# Editing an antibody against a bacterial DUF4377 domain

The surface this antibody Fv covers is made of strands and loops, with aromatic and aliphatic side chains lying among charged and polar ones. It belongs to a bacterial DUF4377 domain-containing protein. All structures here, and all judgments of whether an edit helps or harms binding, come from computation rather than measurement.

Target: MKYLALLALLSSSAFAGGIDSDCTLNGKKLYGKVQVVTSFADFKVEEVHSFPDLKVEKKSSFADDCGEWEFVDSFPDFTIEYVTSFPDFKVEFVSSFPGLP

Starting antibody: VH: QVQLQESGPGLVKPSQTLSLTCSFSGFSLTEAYLGVGWIRQPSGKGLEWLAHIDWEDEKVYNPSLKSRLTISKDTSKNQVSLKITSVTAADTAVYFCARLDEVHPRFDDWGQGTLVTVSS VL: DIQMTQSTSSLSASVGDRVTITCRASQDINKKLSWYQQKPGKAVKLLIYYALLLASGVPSRFSGSGSGTDYTLTISSLQQEDFATYFCLQFNSNPRTFGQGTKLEIK

The predicted pose of the binder on its target:
Amino acid sequence: MKYLALLALLSSSAFAGGIDSDCTLNGKKLYGKVQVVTSFADFKVEEVHSFPDLKVEKKSSFADDCGEWEFVDSFPDFTIEYVTSFPDFKVEFVSSFPGLP
Amino acid sequence: QVQLQESGPGLVKPSQTLSLTCSFSGFSLTEAYLGVGWIRQPSGKGLEWLAHIDWEDEKVYNPSLKSRLTISKDTSKNQVSLKITSVTAADTAVYFCARLDEVHPRFDDWGQGTLVTVSS
Amino acid sequence: DIQMTQSTSSLSASVGDRVTITCRASQDINKKLSWYQQKPGKAVKLLIYYALLLASGVPSRFSGSGSGTDYTLTISSLQQEDFATYFCLQFNSNPRTFGQGTKLEIK
């Protein structure tokens, strides 16, 4: 029972952008200060225009709720790399109502 | 729906000041990371970026033209203005305004352009 | 200034062809590159931004790739409406600079 539950959680997080209901993935909250990098990112992200795993609102400050991202050049809460295939999760940028779909 | 429209004088005499206005709808410069930029295209030539202004009133100018350019906004009227002083025939072009998004920077919606001719 | 070079000024192709258009920067631009389509009498249209992200409403036959100094726009199966002039723009450094353009013409 414990092994199967752990296995299901890991497989959900590893392939399909299985963001937990508390807006975390791999122990990281998916809001706050975000830096785009070219390699060794915490997450590979695909931008989409429909059927996202996360709706993201770009914030200039106070990015403190699910899907609120402040893009920074240093000292991020997590890092992303944009990809066109095999993302950890899919993001749609929105002007309002960020969070889990 | 995002729309932008340029307006200008059509014809300007050398040494005068060229004034352009971009009127837009479907967004506001109160929205984070948005701005408006100006791009020109002389007949049969490529595109040249001139300046942009963003939601925080940050102004960025093409350094080769900076001494002649002034960009400003009126957020309540959804307008951005560009002035170019001391114009010459080299300033004859189609002038475009376009919405800027700064996070992953791009001009994502453009006006149709307005032709300005500098002639005696 | 960062110079953006589109080495091909015009390109002839037929409907259904796979077309690639290249853009080279004089120094690393960190994927801060966008692609635009210009047709006479029409507003300029954004196709691709951040080297690889498809703009809203743009057909999926358009794709972008590249990093560092070398970038490409690909049209996987050319349609009649795709005959236009294509420009790249770098937004990494001031001034922001466009490539000279590549005109895509009917063969």

The prefixes H: and L: mark the heavy and light chains, and unprefixed residues are the target's. Numbering is sequential along each chain. The starting antibody is the first lead.

## Variant 1: H:Asp101, H:Arg106, L:Tyr49

This variant combines H:aspartate 101 to glutamate, H:arginine 106 to tryptophan and L:tyrosine 49 to histidine. The predicted verdict is a severely impaired binder, with no reliable pose. In the current lead, H:Asp101 of CDR-H3 forms a salt bridge with Lys58, H:Arg106 puts a like charge near that lysine, and framework L:Tyr49 hydrogen-bonds to Glu47. Any of the edits could be responsible.

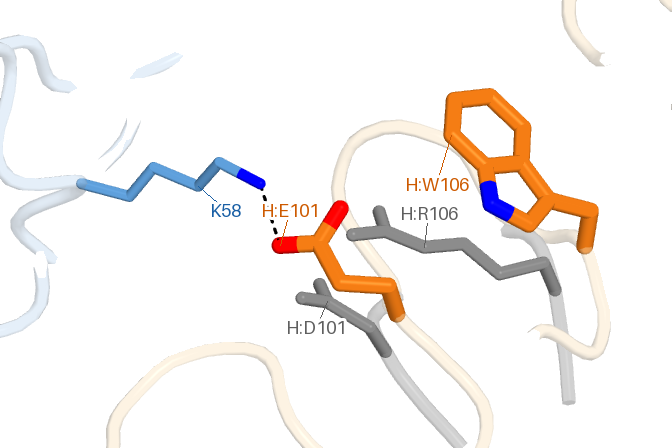
H:aspartate 101 to glutamate and H:arginine 106 to tryptophan near Lys58, with old side chains gray, new ones orange and target residues blue. These views use one predicted model apiece and draw its polar contacts as dashes; a bond that most other predictions lack is treated as absent in the text.

## Variant 2: L:Tyr50

With L:tyrosine 50 to methionine, predicted affinity falls far below the current lead's. The CDR-L2 tyrosine rests against Val36 and Tyr82, while the variant finds no dependable pose. Methionine is hydrophobic but flexible, and probably cannot replace a flat, rigid ring.

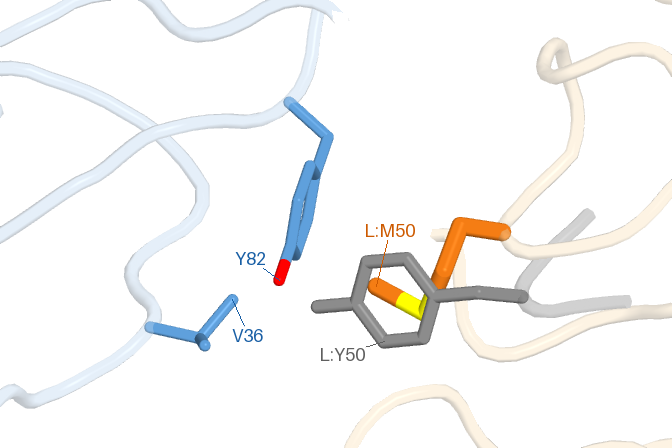
L:tyrosine 50 to methionine, with Val36 and Tyr82.

## Variant 3: L:Asn30, L:Ser56, L:Phe91

My read on L:asparagine 30 to glutamate, L:serine 56 to methionine and L:phenylalanine 91 to methionine is a predicted gain in affinity. In CDR-L2, L:Ser56 only grazes His49, whereas the longer methionine lies against it. The other positions make no lasting target contact before or after. The added packing is a plausible cause, though untested alone, and all three edits carry forward.

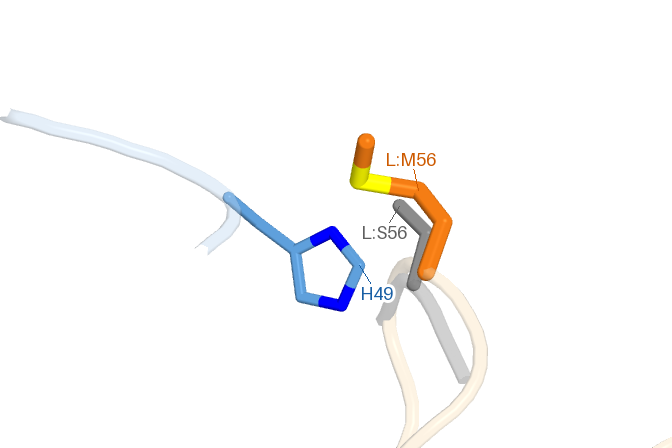
L:serine 56 to methionine, with His49.

## Variant 4: L:Leu53

Given L:leucine 53 to lysine, the antibody is predicted to bind far less readily. The CDR-L2 leucine sits against Tyr82, and with lysine no convincing complex forms. Partly burying a charge where a nonpolar group fitted is probably costly.

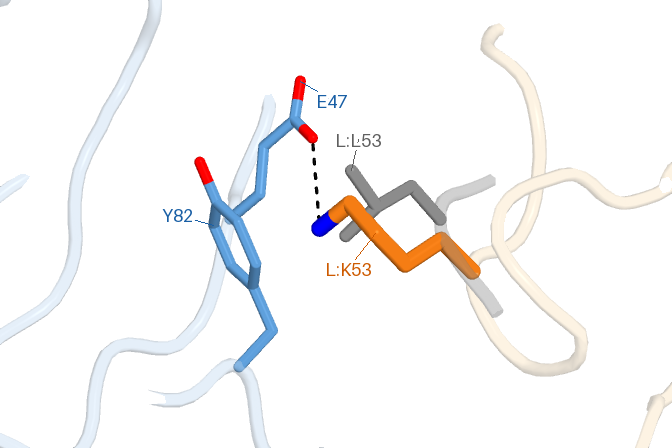
L:leucine 53 to lysine, with Glu47 and Tyr82.

## Variant 5: H:Arg106, L:Tyr50, L:Leu53

The short version for H:arginine 106 to lysine, L:tyrosine 50 to phenylalanine and L:leucine 53 to glutamate is much worse predicted binding. The pose becomes uncertain. A positive charge remains at the position near Lys58, while the residues covering Tyr82 lose a hydroxyl and gain a charge. Glutamate is a suspect, given variant 4, but phenylalanine is not cleared.

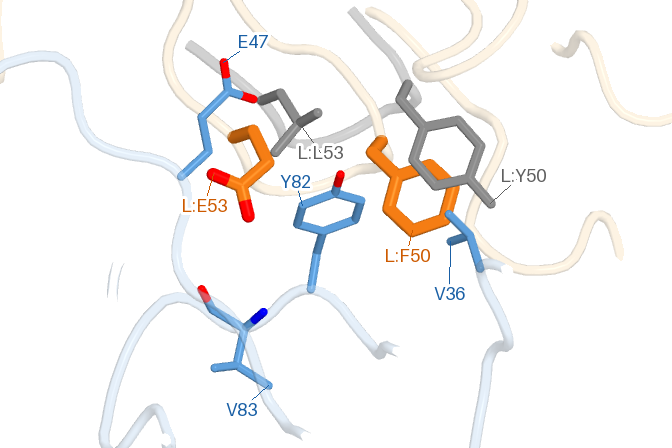
L:leucine 53 to glutamate and L:tyrosine 50 to phenylalanine, with Val36, Glu47, Tyr82 and Val83.

## Variant 6: H:Tyr33, L:Tyr50, L:Leu54

For H:tyrosine 33 to alanine, L:tyrosine 50 to glutamate and L:leucine 54 to tryptophan, the computed verdict is a greatly weakened binder. No trustworthy pose emerges. H:Tyr33 in CDR-H1 normally covers Lys58, Lys59 and Ser60 and hydrogen-bonds to the Lys59 backbone, while the L:Leu54 backbone bonds to His49. Removing the tyrosine rings probably strips packing from both chains.

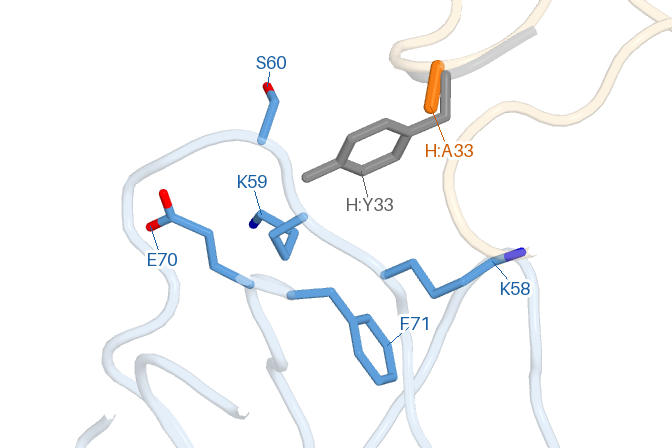
H:tyrosine 33 to alanine, laid onto the earlier design's pose, with Lys58, Lys59, Ser60, Glu70 and Phe71.

## Variant 7: L:Leu53, L:Leu54

With L:leucine 53 to arginine and L:leucine 54 to threonine, modelled affinity drops sharply. The variant cannot be placed reliably. Threonine could in principle keep the backbone bond to His49, so another charge against Tyr82 seems the likelier problem.

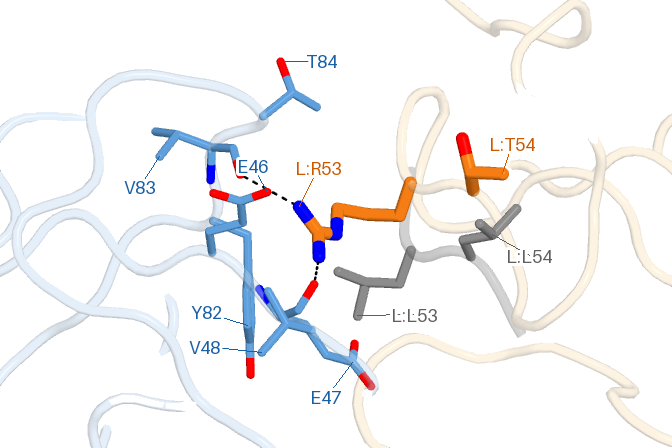
L:leucine 53 to arginine and L:leucine 54 to threonine, with Glu46, Glu47, Val48, Tyr82, Val83 and Thr84.

## Variant 8: L:Leu53

I read L:leucine 53 to valine as a predicted loss in affinity. Valine still meets Tyr82, but the interface rearranges. H:Tyr33 gains a bond to the Phe71 backbone, H:His104 trades Phe71 for Phe93, and L:Lys31 reaches Thr38. Meanwhile H:Val103 leaves Lys58 and L:Leu54 loses its bond to His49. The loss is milder than with lysine, suggesting that nonpolar character preserves the pose and leucine's extra reach improves the fit.

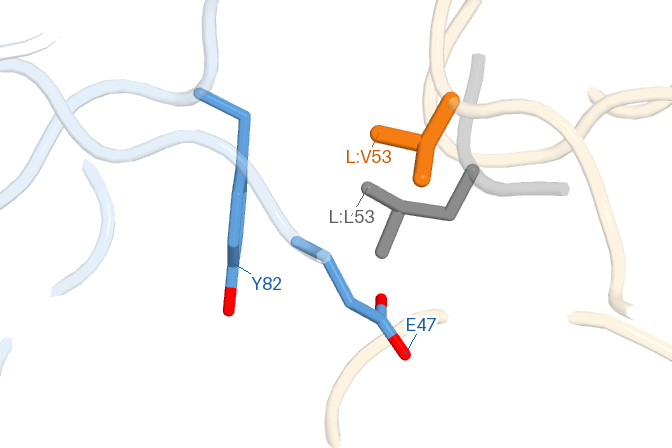
L:leucine 53 to valine, with Glu47 and Tyr82.

## Variant 9: L:Ala55

After L:alanine 55 to proline, the antibody is expected to bind more readily. Both residues merely brush His49, but neighbouring L:Met56 gains a backbone hydrogen bond to it. Proline restricts backbone rotation and may hold CDR-L2 in a suitable shape. The edit joins the current lead.

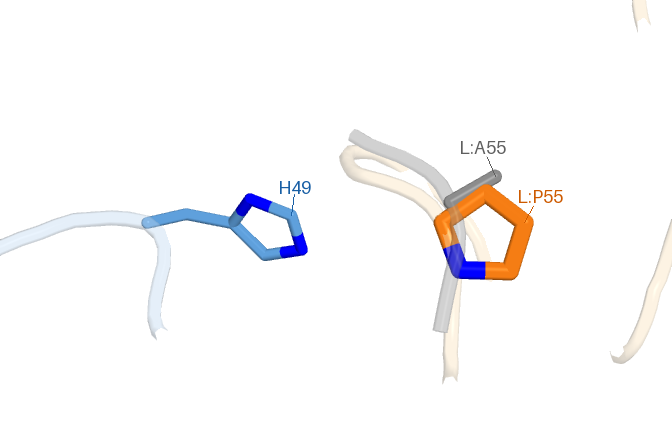
L:alanine 55 to proline, with His49.

## Variant 10: H:Leu34, H:Val103, H:His104

In short, H:leucine 34 to methionine, H:valine 103 to threonine and H:histidine 104 to methionine give better predicted binding. Threonine, shaped like valine, keeps the CDR-H3 packing against Lys58 and Phe71 and adds a hydrogen bond to Lys58. H:Met104 gives up histidine's contacts with Val36 and Phe71 and its hydrogen bond to Tyr82, lying instead against Tyr82 and Phe93. H:Tyr33 now leans on Phe71, and position H:34 still has no steady contact. Credit cannot be divided, and all three edits are kept.

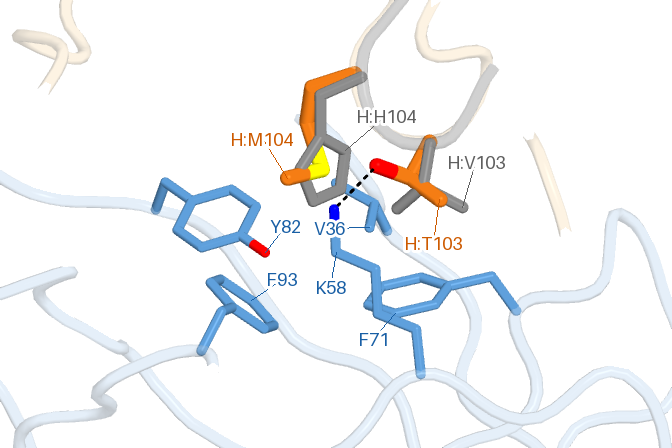
H:histidine 104 to methionine and H:valine 103 to threonine, with Val36, Lys58, Phe71, Tyr82 and Phe93.

## Variant 11: H:Tyr33, L:Met56, L:Met91

Combining H:tyrosine 33 to histidine, L:methionine 56 to serine and L:methionine 91 to histidine earns a predicted verdict of badly impaired. There is no credible pose. In the current lead, H:Tyr33 lies against Lys58, Lys59 and Phe71, bonding to the backbones of the latter two. L:Met56 covers His49, and L:Met91 has no regular target partner. Shrinking either contacting side chain could matter.

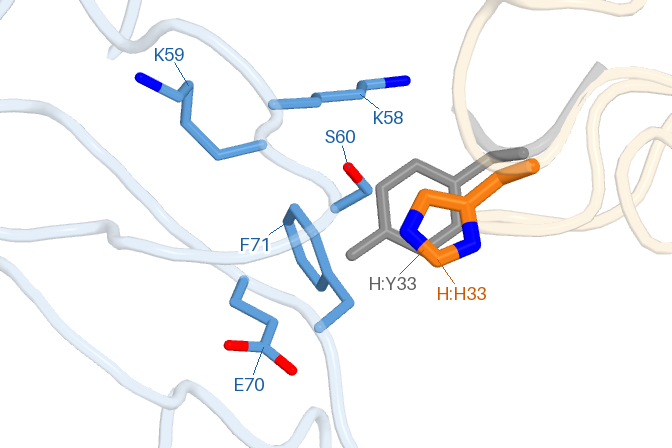
H:tyrosine 33 to histidine, laid onto the earlier design's pose, with Lys58, Lys59, Ser60, Glu70 and Phe71.

## Variant 12: H:Tyr33

With H:tyrosine 33 to glutamine alone, computed affinity decreases steeply. The complex no longer settles into a clear pose. Glutamine can form hydrogen bonds, but probably lacks the reach and broad face that tyrosine offers Lys58, Lys59 and Phe71.

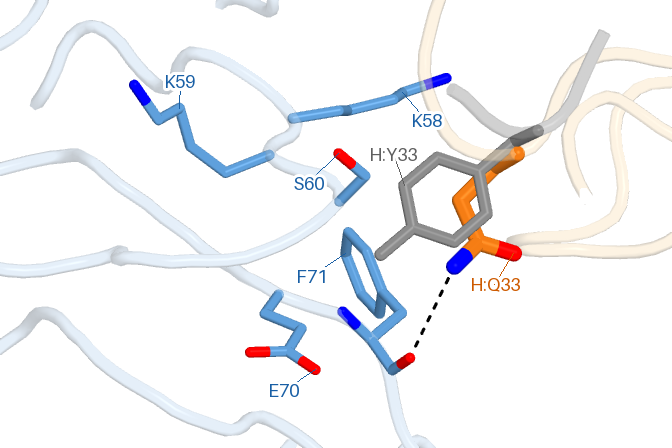
H:tyrosine 33 to glutamine, with Lys58, Lys59, Ser60, Glu70 and Phe71.

## Variant 13: H:Glu102, L:Ile29, L:Lys31

My reading of H:glutamate 102 to leucine, L:isoleucine 29 to valine and L:lysine 31 to tyrosine is a large predicted loss. In CDR-L1, tyrosine touches Thr38 as lysine does, and the other edited positions have no persistent target contact either way. H:Trp55 slips off Ser60, but the contacts do not explain so large a drop.

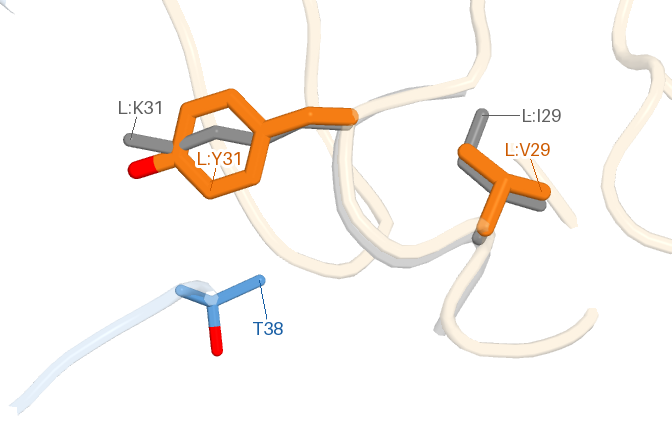
L:lysine 31 to tyrosine and L:isoleucine 29 to valine, with Thr38.

## Variant 14: H:Met104, L:Leu53, L:Leu54

Carrying H:methionine 104 to isoleucine, L:leucine 53 to histidine and L:leucine 54 to serine, the antibody is modelled as binding much less readily. Its placement is unresolved. The edits alter both chains' packing against Tyr82 and the residue whose backbone bonds to His49. Polar histidine fits the pattern of poor replacements for L:Leu53, but is not isolated here.

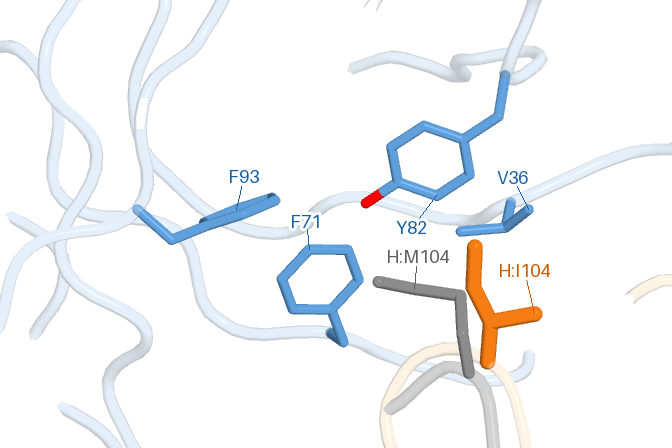
H:methionine 104 to isoleucine, with Val36, Phe71, Tyr82 and Phe93.

## Variant 15: H:Tyr33

Briefly, H:tyrosine 33 to histidine by itself gives far worse predicted binding. Again no firm pose appears, so this edit could account for variant 11. Aromaticity alone seems insufficient: the shorter ring probably cannot reach the Lys59 and Phe71 backbones while preserving the packing.

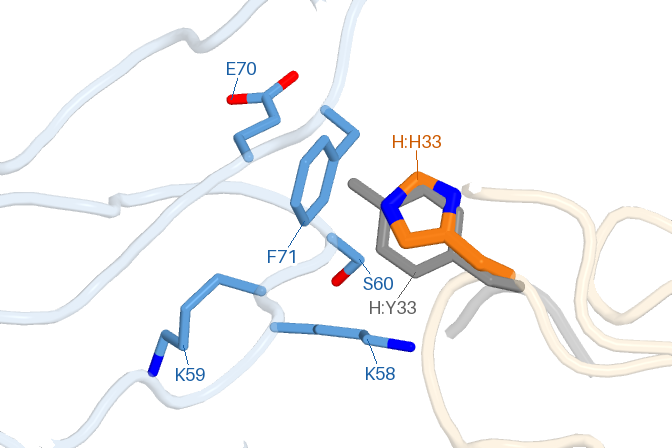
H:tyrosine 33 to histidine, with Lys58, Lys59, Ser60, Glu70 and Phe71.

## Variant 16: H:Pro105, L:Lys31

For H:proline 105 to alanine with L:lysine 31 to tyrosine, the predicted verdict is a much poorer binder. The Thr38 contact survives, and position H:105 stays without a steady partner. L:Leu53 picks up Val83 and Thr84, L:Leu52 loses Thr84, L:Leu54 loses its His49 bond, and H:Arg106 moves away from Lys58. Sharing L:Tyr31 with variant 13 casts suspicion on it, although losing proline might also loosen CDR-H3.

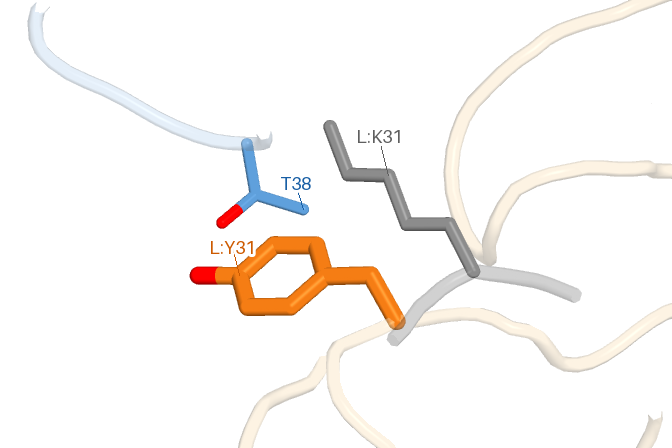
L:lysine 31 to tyrosine, with Thr38.

## Variant 17: H:Glu31, L:Tyr49

With H:glutamate 31 to aspartate and L:tyrosine 49 to glycine, predicted affinity rises above the current lead's. Neither acid in CDR-H1 makes a sustained target contact, and glycine gives up the hydrogen bond to Glu47. L:Leu52 gains Val83, while H:Trp55 leaves Ser60 and H:Met104 leaves Tyr82 and Phe93. Removing the ring may let CDR-L2 settle differently, but the contacts offer no clear explanation. Both edits are kept.

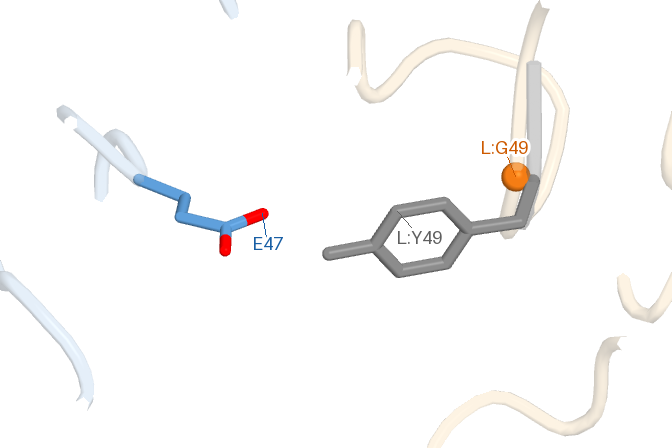
L:tyrosine 49 to glycine, with Glu47.

## The final design

Variant 17 is the best overall, also carrying the edits from variants 3, 9 and 10. It is predicted to bind far better than the starting antibody, with a confidently modelled interface.

Final antibody: VH: QVQLQESGPGLVKPSQTLSLTCSFSGFSLTDAYMGVGWIRQPSGKGLEWLAHIDWEDEKVYNPSLKSRLTISKDTSKNQVSLKITSVTAADTAVYFCARLDETMPRFDDWGQGTLVTVSS VL: DIQMTQSTSSLSASVGDRVTITCRASQDIEKKLSWYQQKPGKAVKLLIGYALLLPMGVPSRFSGSGSGTDYTLTISSLQQEDFATYFCLQMNSNPRTFGQGTKLEIK

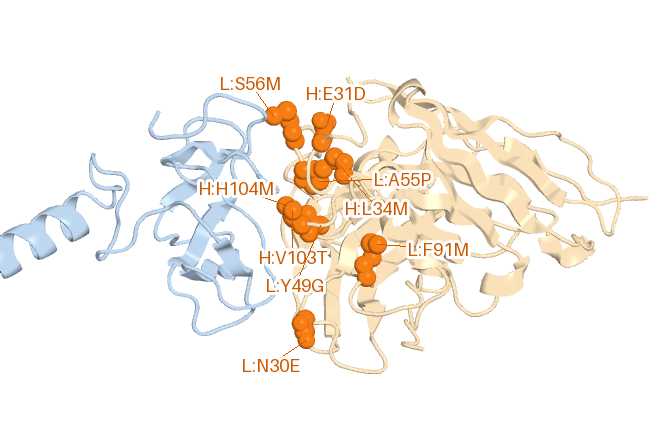
The whole final complex, with the target pale blue, the binder pale orange and side chains that differ from the start as orange spheres.

## What this target wants

Around Lys58, Lys59 and Phe71, the predictions favor tyrosine at H:33, combining broad packing with hydrogen bonds to the target backbone. The best design also meets Lys58 with an acid, H:Asp101, and a small hydroxyl side chain, H:Thr103, though neither was tested alone.

Around Val36 and Tyr82, they favor the ring of L:Tyr50 and the nonpolar reach of L:Leu53, with L:Leu52 extending over Val83 and Thr84. At His49, they favor backbone bonds from L:Leu54 and L:Met56, with methionine packing and L:Pro55 between them. The Glu47 hydrogen bond and the target contacts of H:104 appear dispensable.

The predictions argue against smaller residues at H:33, losing the ring at L:50, and charged or shortened side chains at L:53. Less certainly, they also disfavor tyrosine at L:31, beside Thr38.